# Nanobody swaps against a DUF4911 domain-containing protein

Target, a DUF4911 domain-containing protein: MWIRSQDKEVLTNGDIIYYCHKYGMYTEIRCGKAGISDDYDLVLAAYSTKEKALKVLDEIQKLIYDYQLGGVFQMPQDDEVEA

Starting nanobody, numbered sequentially along its chain: EVQLVESGGGLVQAGDSLRLSCTASGRNLNIYAQAWFRQAPGKEREFVSVIIEKLGFIDYADSVRGRFSISADSAKNTVYLQMNSLKPEDTAVYYCAVETHTYDPDTGRYIETLHWGQGTQVTVSS

Modelled complex:
């Protein structure tokens, strides 16, 4: 499965997708690759809350579980996520 | 060293507007996020607004949404906060916060650092 970043400047099939909370200002979703990635992981999106970021991770998880791996998942904008 | 210079604070009446500015300077600045926080007397510092230009991301605290507007001029390394319809509860010291990503050649990694300004007083009288 391929993921397009919020700003549409990154298209990746990374192996590790995770969130991190930044300074009380925003929550970020990043993507890394096993075996070749370190601290230069790609930024996929910023969300106003952890709950929104987790909901987006749940959507990605469902696509993986349902074997919809041939498509491209567009990271939603913050105001498109209801959590 | 990153230096942040804030300006635009003052004493105003309820309903007035103010515009705050914060300019970052220093060598090898790589600004990722720019934000405003505020601290009222006897209260904890609280988030006001953030902009991440690269992502097109802007957010506001609920208490200021619709009244305040954040913007940035990346050519000048400056972030602004336009504060409209000011209320006495907006009285606070306003702090600029800037997140930079700086390459460290010793480790080969980027270091993410949050820098703070000295603050500018905004006082809104009723």
């Amino acid at each position: 499965m391929w993921i397009r970043s919020q700003d549409k400047e990154v298209l990746t099939n990374g192996d590790i997708i995770y969130y991190c909370h930044k300074y009380g200002m925003y929550t970020e979703i990043r993507c890394g690759k096993a075996g070749i990635s370190d601290d230069y992981d790609l930024v996929l999106a910023a969300y106003s809350t952890k709950e929104k970021a987790l909901k987006v991770l749940d959507e990605i998880q469902k696509l993986i579980y349902d074997y919809q791996l041939g498509g491209v998942f567009q990271m939603p904008q913050d105001d498109e996520v209801e959590a | 060293e990153v230096q942040l210079v804030e300006s635009g604070g003052g004493l105003v009446q309820a309903g007035d507007s103010l515009r705050l500015s914060c300019t970052a300077s220093g060598r090898n600045l790589n600004i990722y996020a720019q934000a405003w926080f505020r601290q009222a007397p006897g209260k904890e510092r609280e988030f006001v607004s953030v902009i991440i230009e690269k992502l097109g991301f802007i957010d506001y605290a609920d208490s200021v949404r619709g009244r305040f507007s954040i913007s940035a001029d990346s050519a000048k390394n400056t972030v602004y906060l336009q504060m409209n319809s000011l209320k006495p509860e907006d009285t606070a010291v306003y702090y600029c916060a800037v997140e930079t990503h700086t390459y460290d050649p010793d480790t080969g990694r980027y270091i993410e650092t949050l820098h703070w300004g000295q603050g500018t007083q905004v006082t809104v009288s009723s």

All structures and binding effects here are computed, not measured, and may be mistaken.

## Step 1: Leu55→Ala

What happens when this CDR2 leucine shrinks to alanine?

Prediction: The variant ties with the starting design in silico and is not kept. Leucine rests against target Asp7, whereas alanine only grazes the surface. The binder's neighboring Lys54 also loses its salt bridges to target Asp7 and Glu9, so these contacts seem dispensable here.

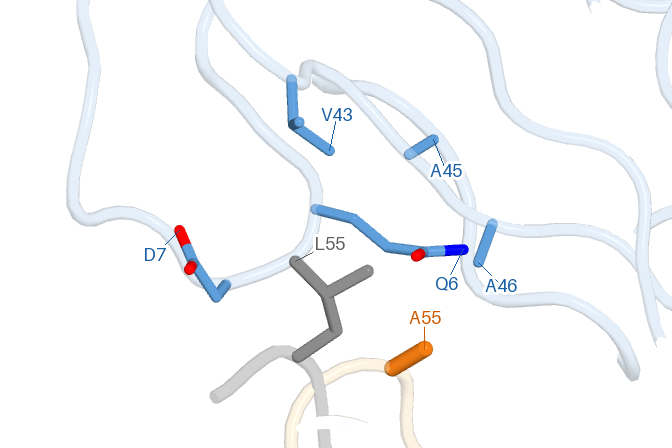
Leu55→Ala near target Gln6, Asp7 and Ala46, with the old side chain gray, the new one orange and target residues blue. Each close-up shows one of several predicted models, with close polar atoms joined by dashes; the description keeps to bonds found in a majority of the models.

## Step 2: Ala33→Ser

What does adding a hydroxyl in CDR1 do?

Prediction: In silico, little changes, and the starting design stays. Serine, like alanine, only brushes target Met25 and Tyr26, and its hydroxyl finds no partner there.

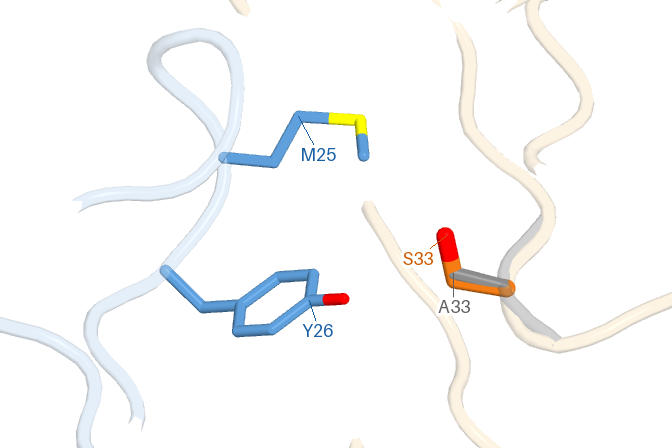
Ala33→Ser beside target Met25 and Tyr26.

## Step 3: Arg109→Lys and Glu112→Leu

How does CDR3 fare with one charge retained and another removed?

Prediction: The pair underperforms in silico and is dropped. Lys109 preserves arginine's salt bridge to target Asp39, but uncharged Leu112 cannot replace glutamate's bridges to target Lys22 and Arg30. That loss is the likelier cause, though neither swap is tested alone.

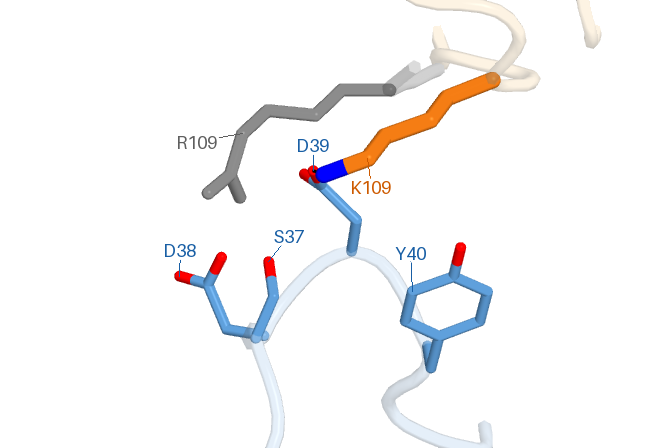
Arg109→Lys beside target Ser37, Asp38, Asp39 and Tyr40.

## Step 4: Tyr32→Leu

What follows when a CDR1 tyrosine becomes leucine?

Prediction: Leucine outperforms tyrosine in silico, giving the best design so far. The hydrogen bond to target Glu28 disappears, and Leu32 makes no lasting contact. However, binder Ala33 now packs against target Tyr26, and binder Arg109 gains a hydrogen bond to target Ser37 and a salt bridge to Asp38. Removing the ring may let the loops settle more favorably.

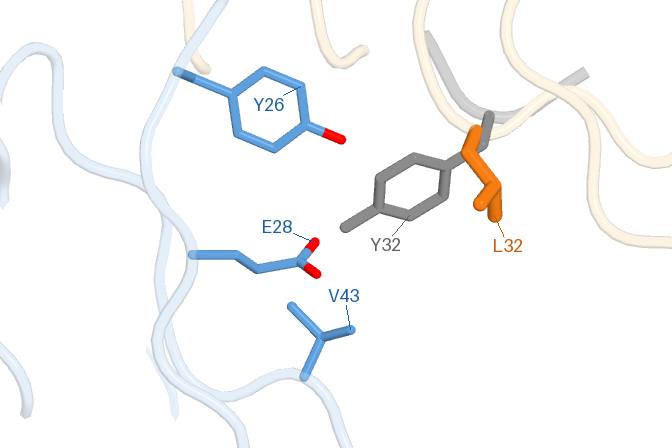
Tyr32→Leu near target Tyr26, Glu28 and Val43.

## Step 5: Ala33→Ser and His101→Lys

How does the CDR1 serine do alongside a CDR3 lysine?

Prediction: Together they outperform the best design so far in silico, and both are carried forward. Ser33 lies against target Tyr26 as alanine did. His101 only skims target Asp39, while Lys101 hydrogen-bonds to its backbone. A long, positive side chain plausibly suits this acidic helix, but lysine's contribution is not isolated.

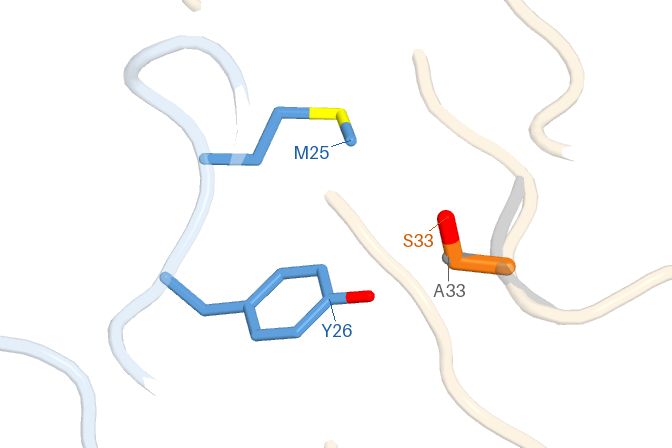
Ala33→Ser with target Met25 and Tyr26.

## Step 6: Leu55→Phe

What does an aromatic ring do at this CDR2 position?

Prediction: The result is a draw in silico, so leucine stays. Leucine contacts target Asp7 and Ala46, while phenylalanine spreads across Gln6, Asp7, Val43, Leu44 and Ala45. The broader contact brings no clear computed gain.

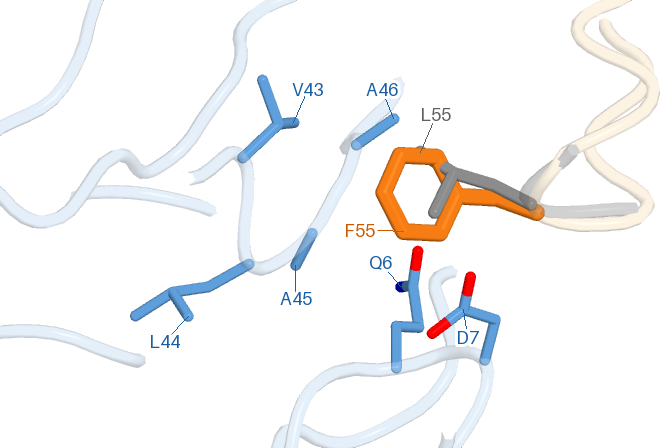
Leu55→Phe beside target Gln6, Asp7 and Val43 through Ala46.

## Step 7: Glu99→Gln and Leu114→Asp

What if CDR3 loses an acid at one position and gains one at another?

Prediction: This variant underperforms by a wide margin in silico and is discarded. Neutral Gln99 gives up glutamate's salt bridge to target Lys22 and hydrogen bond to Tyr26. Asp114 loses leucine's packing on target Tyr23, probably because a charged group suits that ring poorly. Either swap could be responsible.

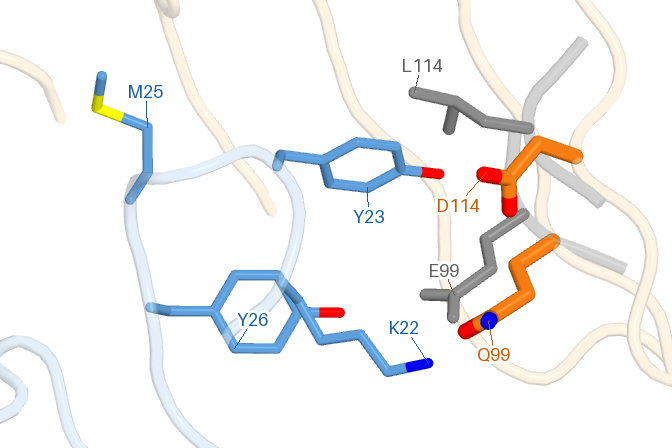
Glu99→Gln and Leu114→Asp near target Lys22, Tyr23, Met25 and Tyr26.

## Step 8: Glu99→Gln, Arg109→Ile and Glu112→Tyr

How does CDR3 respond when these charged residues become neutral?

Prediction: In silico, the variant underperforms severely and is dropped. No reliable bound arrangement emerges, so its contacts are unknown. The original side chains form salt bridges with target Lys22, Arg30, Asp38 and Asp39, and removing them together probably costs too much charge pairing.

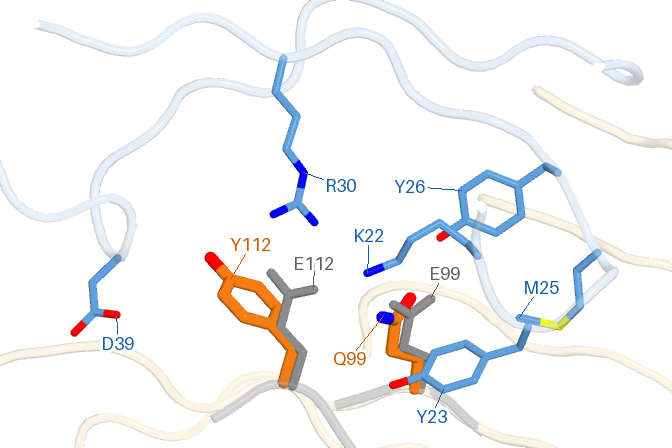
Glu112→Tyr and Glu99→Gln, laid onto the earlier design's pose, near target Lys22, Tyr23, Arg30 and Asp39.

## Step 9: Leu55→Val

How does a shorter, branched side chain fare in CDR2?

Prediction: Valine underperforms in silico, and leucine remains. Packing on target Asp7 and Ala46 fades, and binder Lys54 loses its salt bridge to Asp7. Alanine suffered similar losses harmlessly in the starting design, so contacts do not fully explain this result.

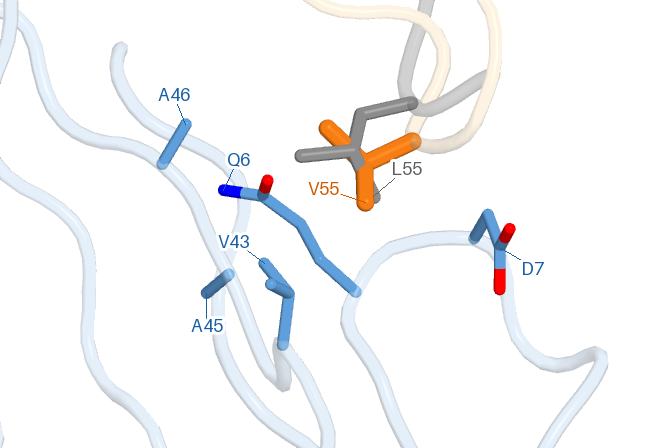
Leu55→Val near target Gln6, Asp7, Val43 and Ala46.

## Step 10: Asp106→Ser

Does the negative charge at this CDR3 position matter?

Prediction: The variant matches the best design so far in silico and is not adopted. Neither side chain keeps contact with the target, which likely explains the indifference.

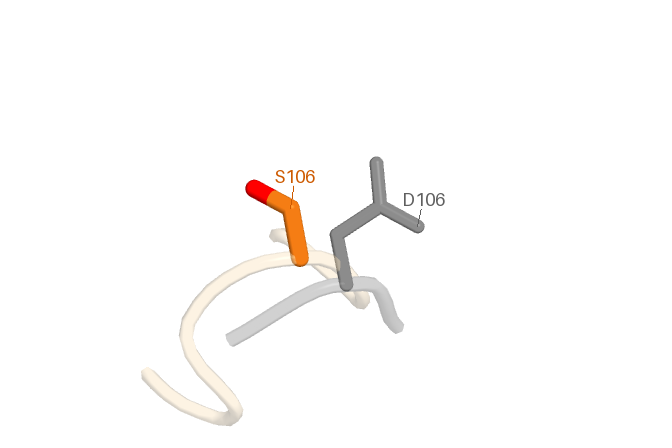
Asp106→Ser, with no target residue near enough to draw.

## Step 11: Ala35→Tyr and Asp59→Asn

What comes of a ring in CDR1 and an amide in CDR2?

Prediction: The combination underperforms in silico and is set aside. Both original residues make only glancing contact. Tyr35 reaches target Tyr23 and Tyr26, and Asn59 hydrogen-bonds to the target's Met25 backbone. Yet binder Ser33 and Glu99 lose contacts with Tyr26, and Val50 with Met25, suggesting that the newcomers displace useful interactions.

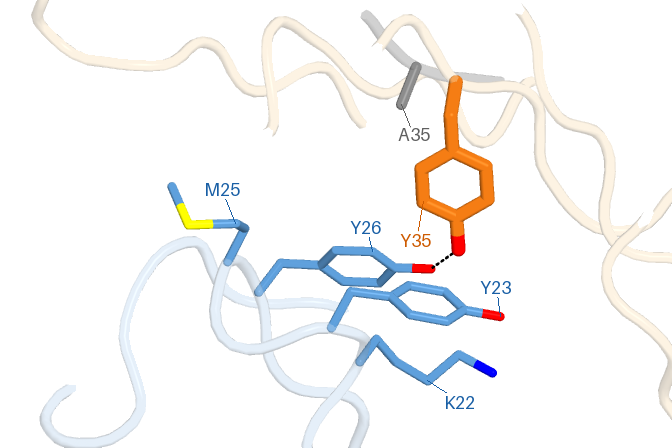
Ala35→Tyr beside target Lys22, Tyr23, Met25 and Tyr26.

## Step 12: Ile52→Phe, Glu99→Tyr and Tyr110→Arg

How do new rings and a positive charge affect CDR2 and CDR3?

Prediction: These swaps underperform in silico, and none is kept. Phe52 retains contact with target Tyr26 and adds Val43. Tyr99 packs against target Lys22 but cannot form glutamate's salt bridge, and Arg110 sits near the like-charged target Arg30. Poorer charge matching may outweigh the added packing.

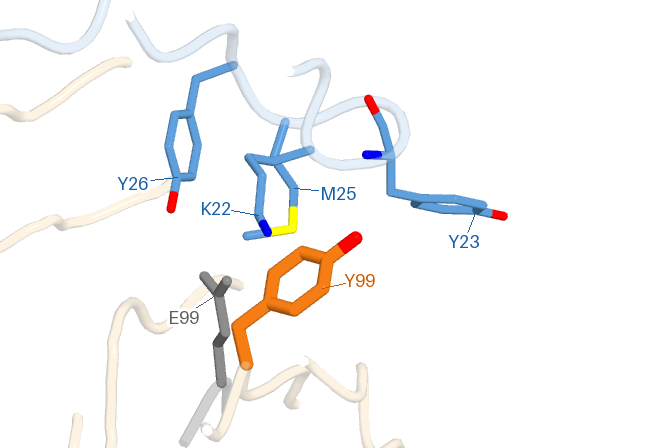
Glu99→Tyr beside target Lys22, Tyr23, Met25 and Tyr26.

## Step 13: Phe57→Gly and Arg109→His

What is the effect of glycine in CDR2 with histidine in CDR3?

Prediction: In silico, the pair underperforms and is left behind. Phe57 spans target Tyr26, Ala46, Tyr47, Ser48 and Asp78, a surface that glycine cannot cover. Shorter, mostly neutral His109 still touches target Asp39 but loses the salt bridges to it and Asp38. Both losses may contribute.

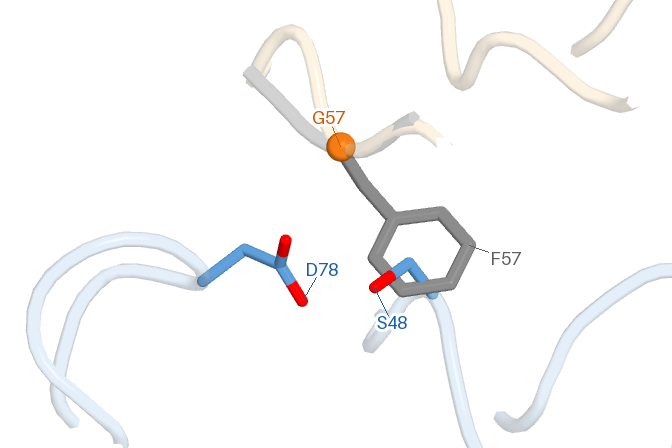
Phe57→Gly near target Ser48 and Asp78, with the old binder laid onto the new pose.

## Step 14: Lys101→Tyr, Gly108→His and Leu114→Trp

How does CDR3 fare with more aromatic side chains?

Prediction: The variant underperforms heavily in silico and is discarded. Beforehand, Lys101 bonds to the backbone of target Asp39, Gly108 grazes that residue, and Leu114 rests on target Tyr23. The variant yields no trustworthy pose, so crowding by the rings is only a guess.

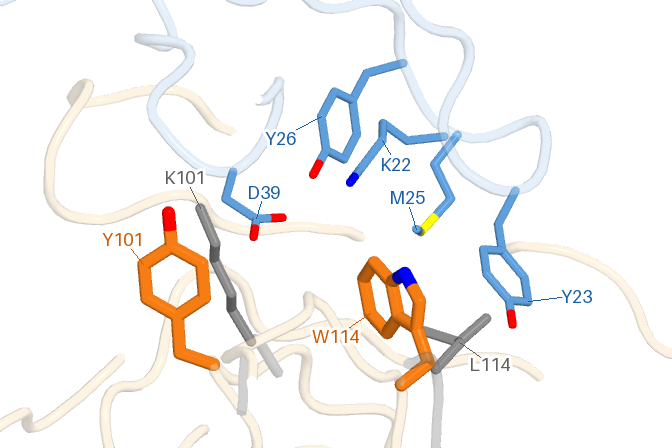
Leu114→Trp and Lys101→Tyr with target Lys22, Tyr23, Met25, Tyr26 and Asp39.

## Step 15: Leu55→Phe, Glu99→Asp and Thr107→Leu

What happens when the CDR2 phenylalanine joins a shorter acid and a leucine in CDR3?

Prediction: The trio outperforms the best design so far in silico and replaces it. Phe55 again spreads over target Gln6, Asp7 and Val43 through Ala45. Asp99 keeps the salt bridge to target Lys22 and hydrogen-bonds to Tyr23 instead of Tyr26, which now bonds to binder Ser33. Position 107 makes no stable contact either way. Phenylalanine alone made no difference, so the gain seems to need at least one CDR3 swap.

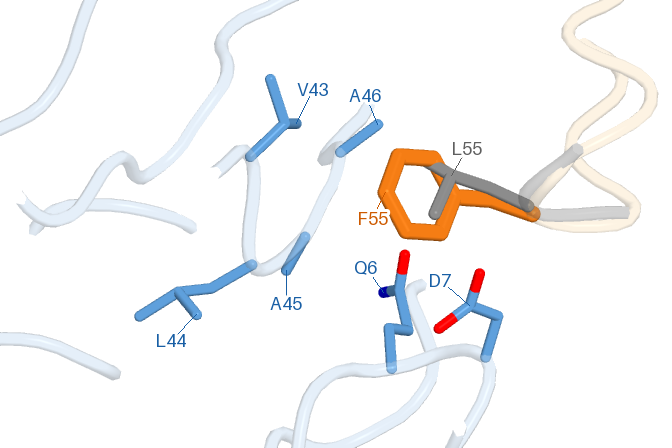
Leu55→Phe against target Gln6, Asp7 and Val43 through Ala46.

## Step 16: Val50→Tyr and Phe55→Trp

What do larger side chains do in CDR2?

Prediction: They underperform sharply in silico, and neither is kept. Tyr50 touches target Met25 and Tyr26 as valine did, while Trp55 trades target Leu44 and Ala45 for Ala46. Binder Phe57 loses its packing on target Tyr26, and Tyr110 on target Tyr40. Extra bulk may disturb the fit, though these modest shifts hardly explain so large a drop.

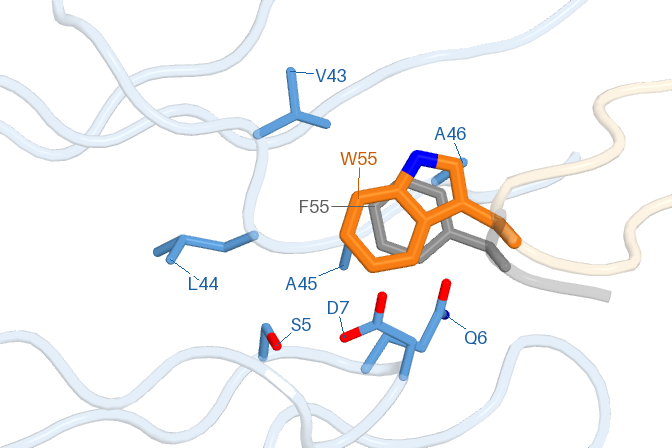
Phe55→Trp near target Gln6, Asp7 and Val43 through Ala46.

## The overall best design

The step 15 design far outperforms the start in silico, with a confidently modelled interface. It carries Tyr32→Leu, Ala33→Ser, Leu55→Phe, Glu99→Asp, His101→Lys and Thr107→Leu.

Final sequence: EVQLVESGGGLVQAGDSLRLSCTASGRNLNILSQAWFRQAPGKEREFVSVIIEKFGFIDYADSVRGRFSISADSAKNTVYLQMNSLKPEDTAVYYCAVDTKTYDPDLGRYIETLHWGQGTQVTVSS

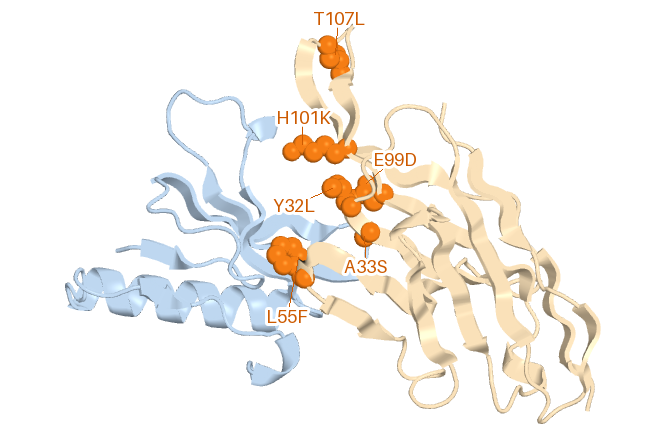
The final complex, with the target pale blue, the binder pale orange and side chains that differ from the start as orange spheres.

## What this target wants from a binder

The predictions favor hydrophobic cover for the target's Tyr23, Met25 and Tyr26, supplied by binder Phe37, Phe47, Val50, Ile52, Phe57 and Leu114, with a small serine at 33 bonding to Tyr26. They prefer leucine to tyrosine at binder position 32 and accept leucine or phenylalanine at 55.

They also favor matched charges in CDR3: acids at 99 and 112 facing target Lys22, with 112 also reaching Arg30, and long basic side chains at 101 and 109 by the target's Asp38–Asp39 patch, where binder Tyr110 also packs.

The predictions discourage neutralizing those charges, stripping away Phe57, placing valine at 55, or adding large rings at 35, 50 or 114. Most of these warnings come from combined swaps, so the role of each position remains an inference.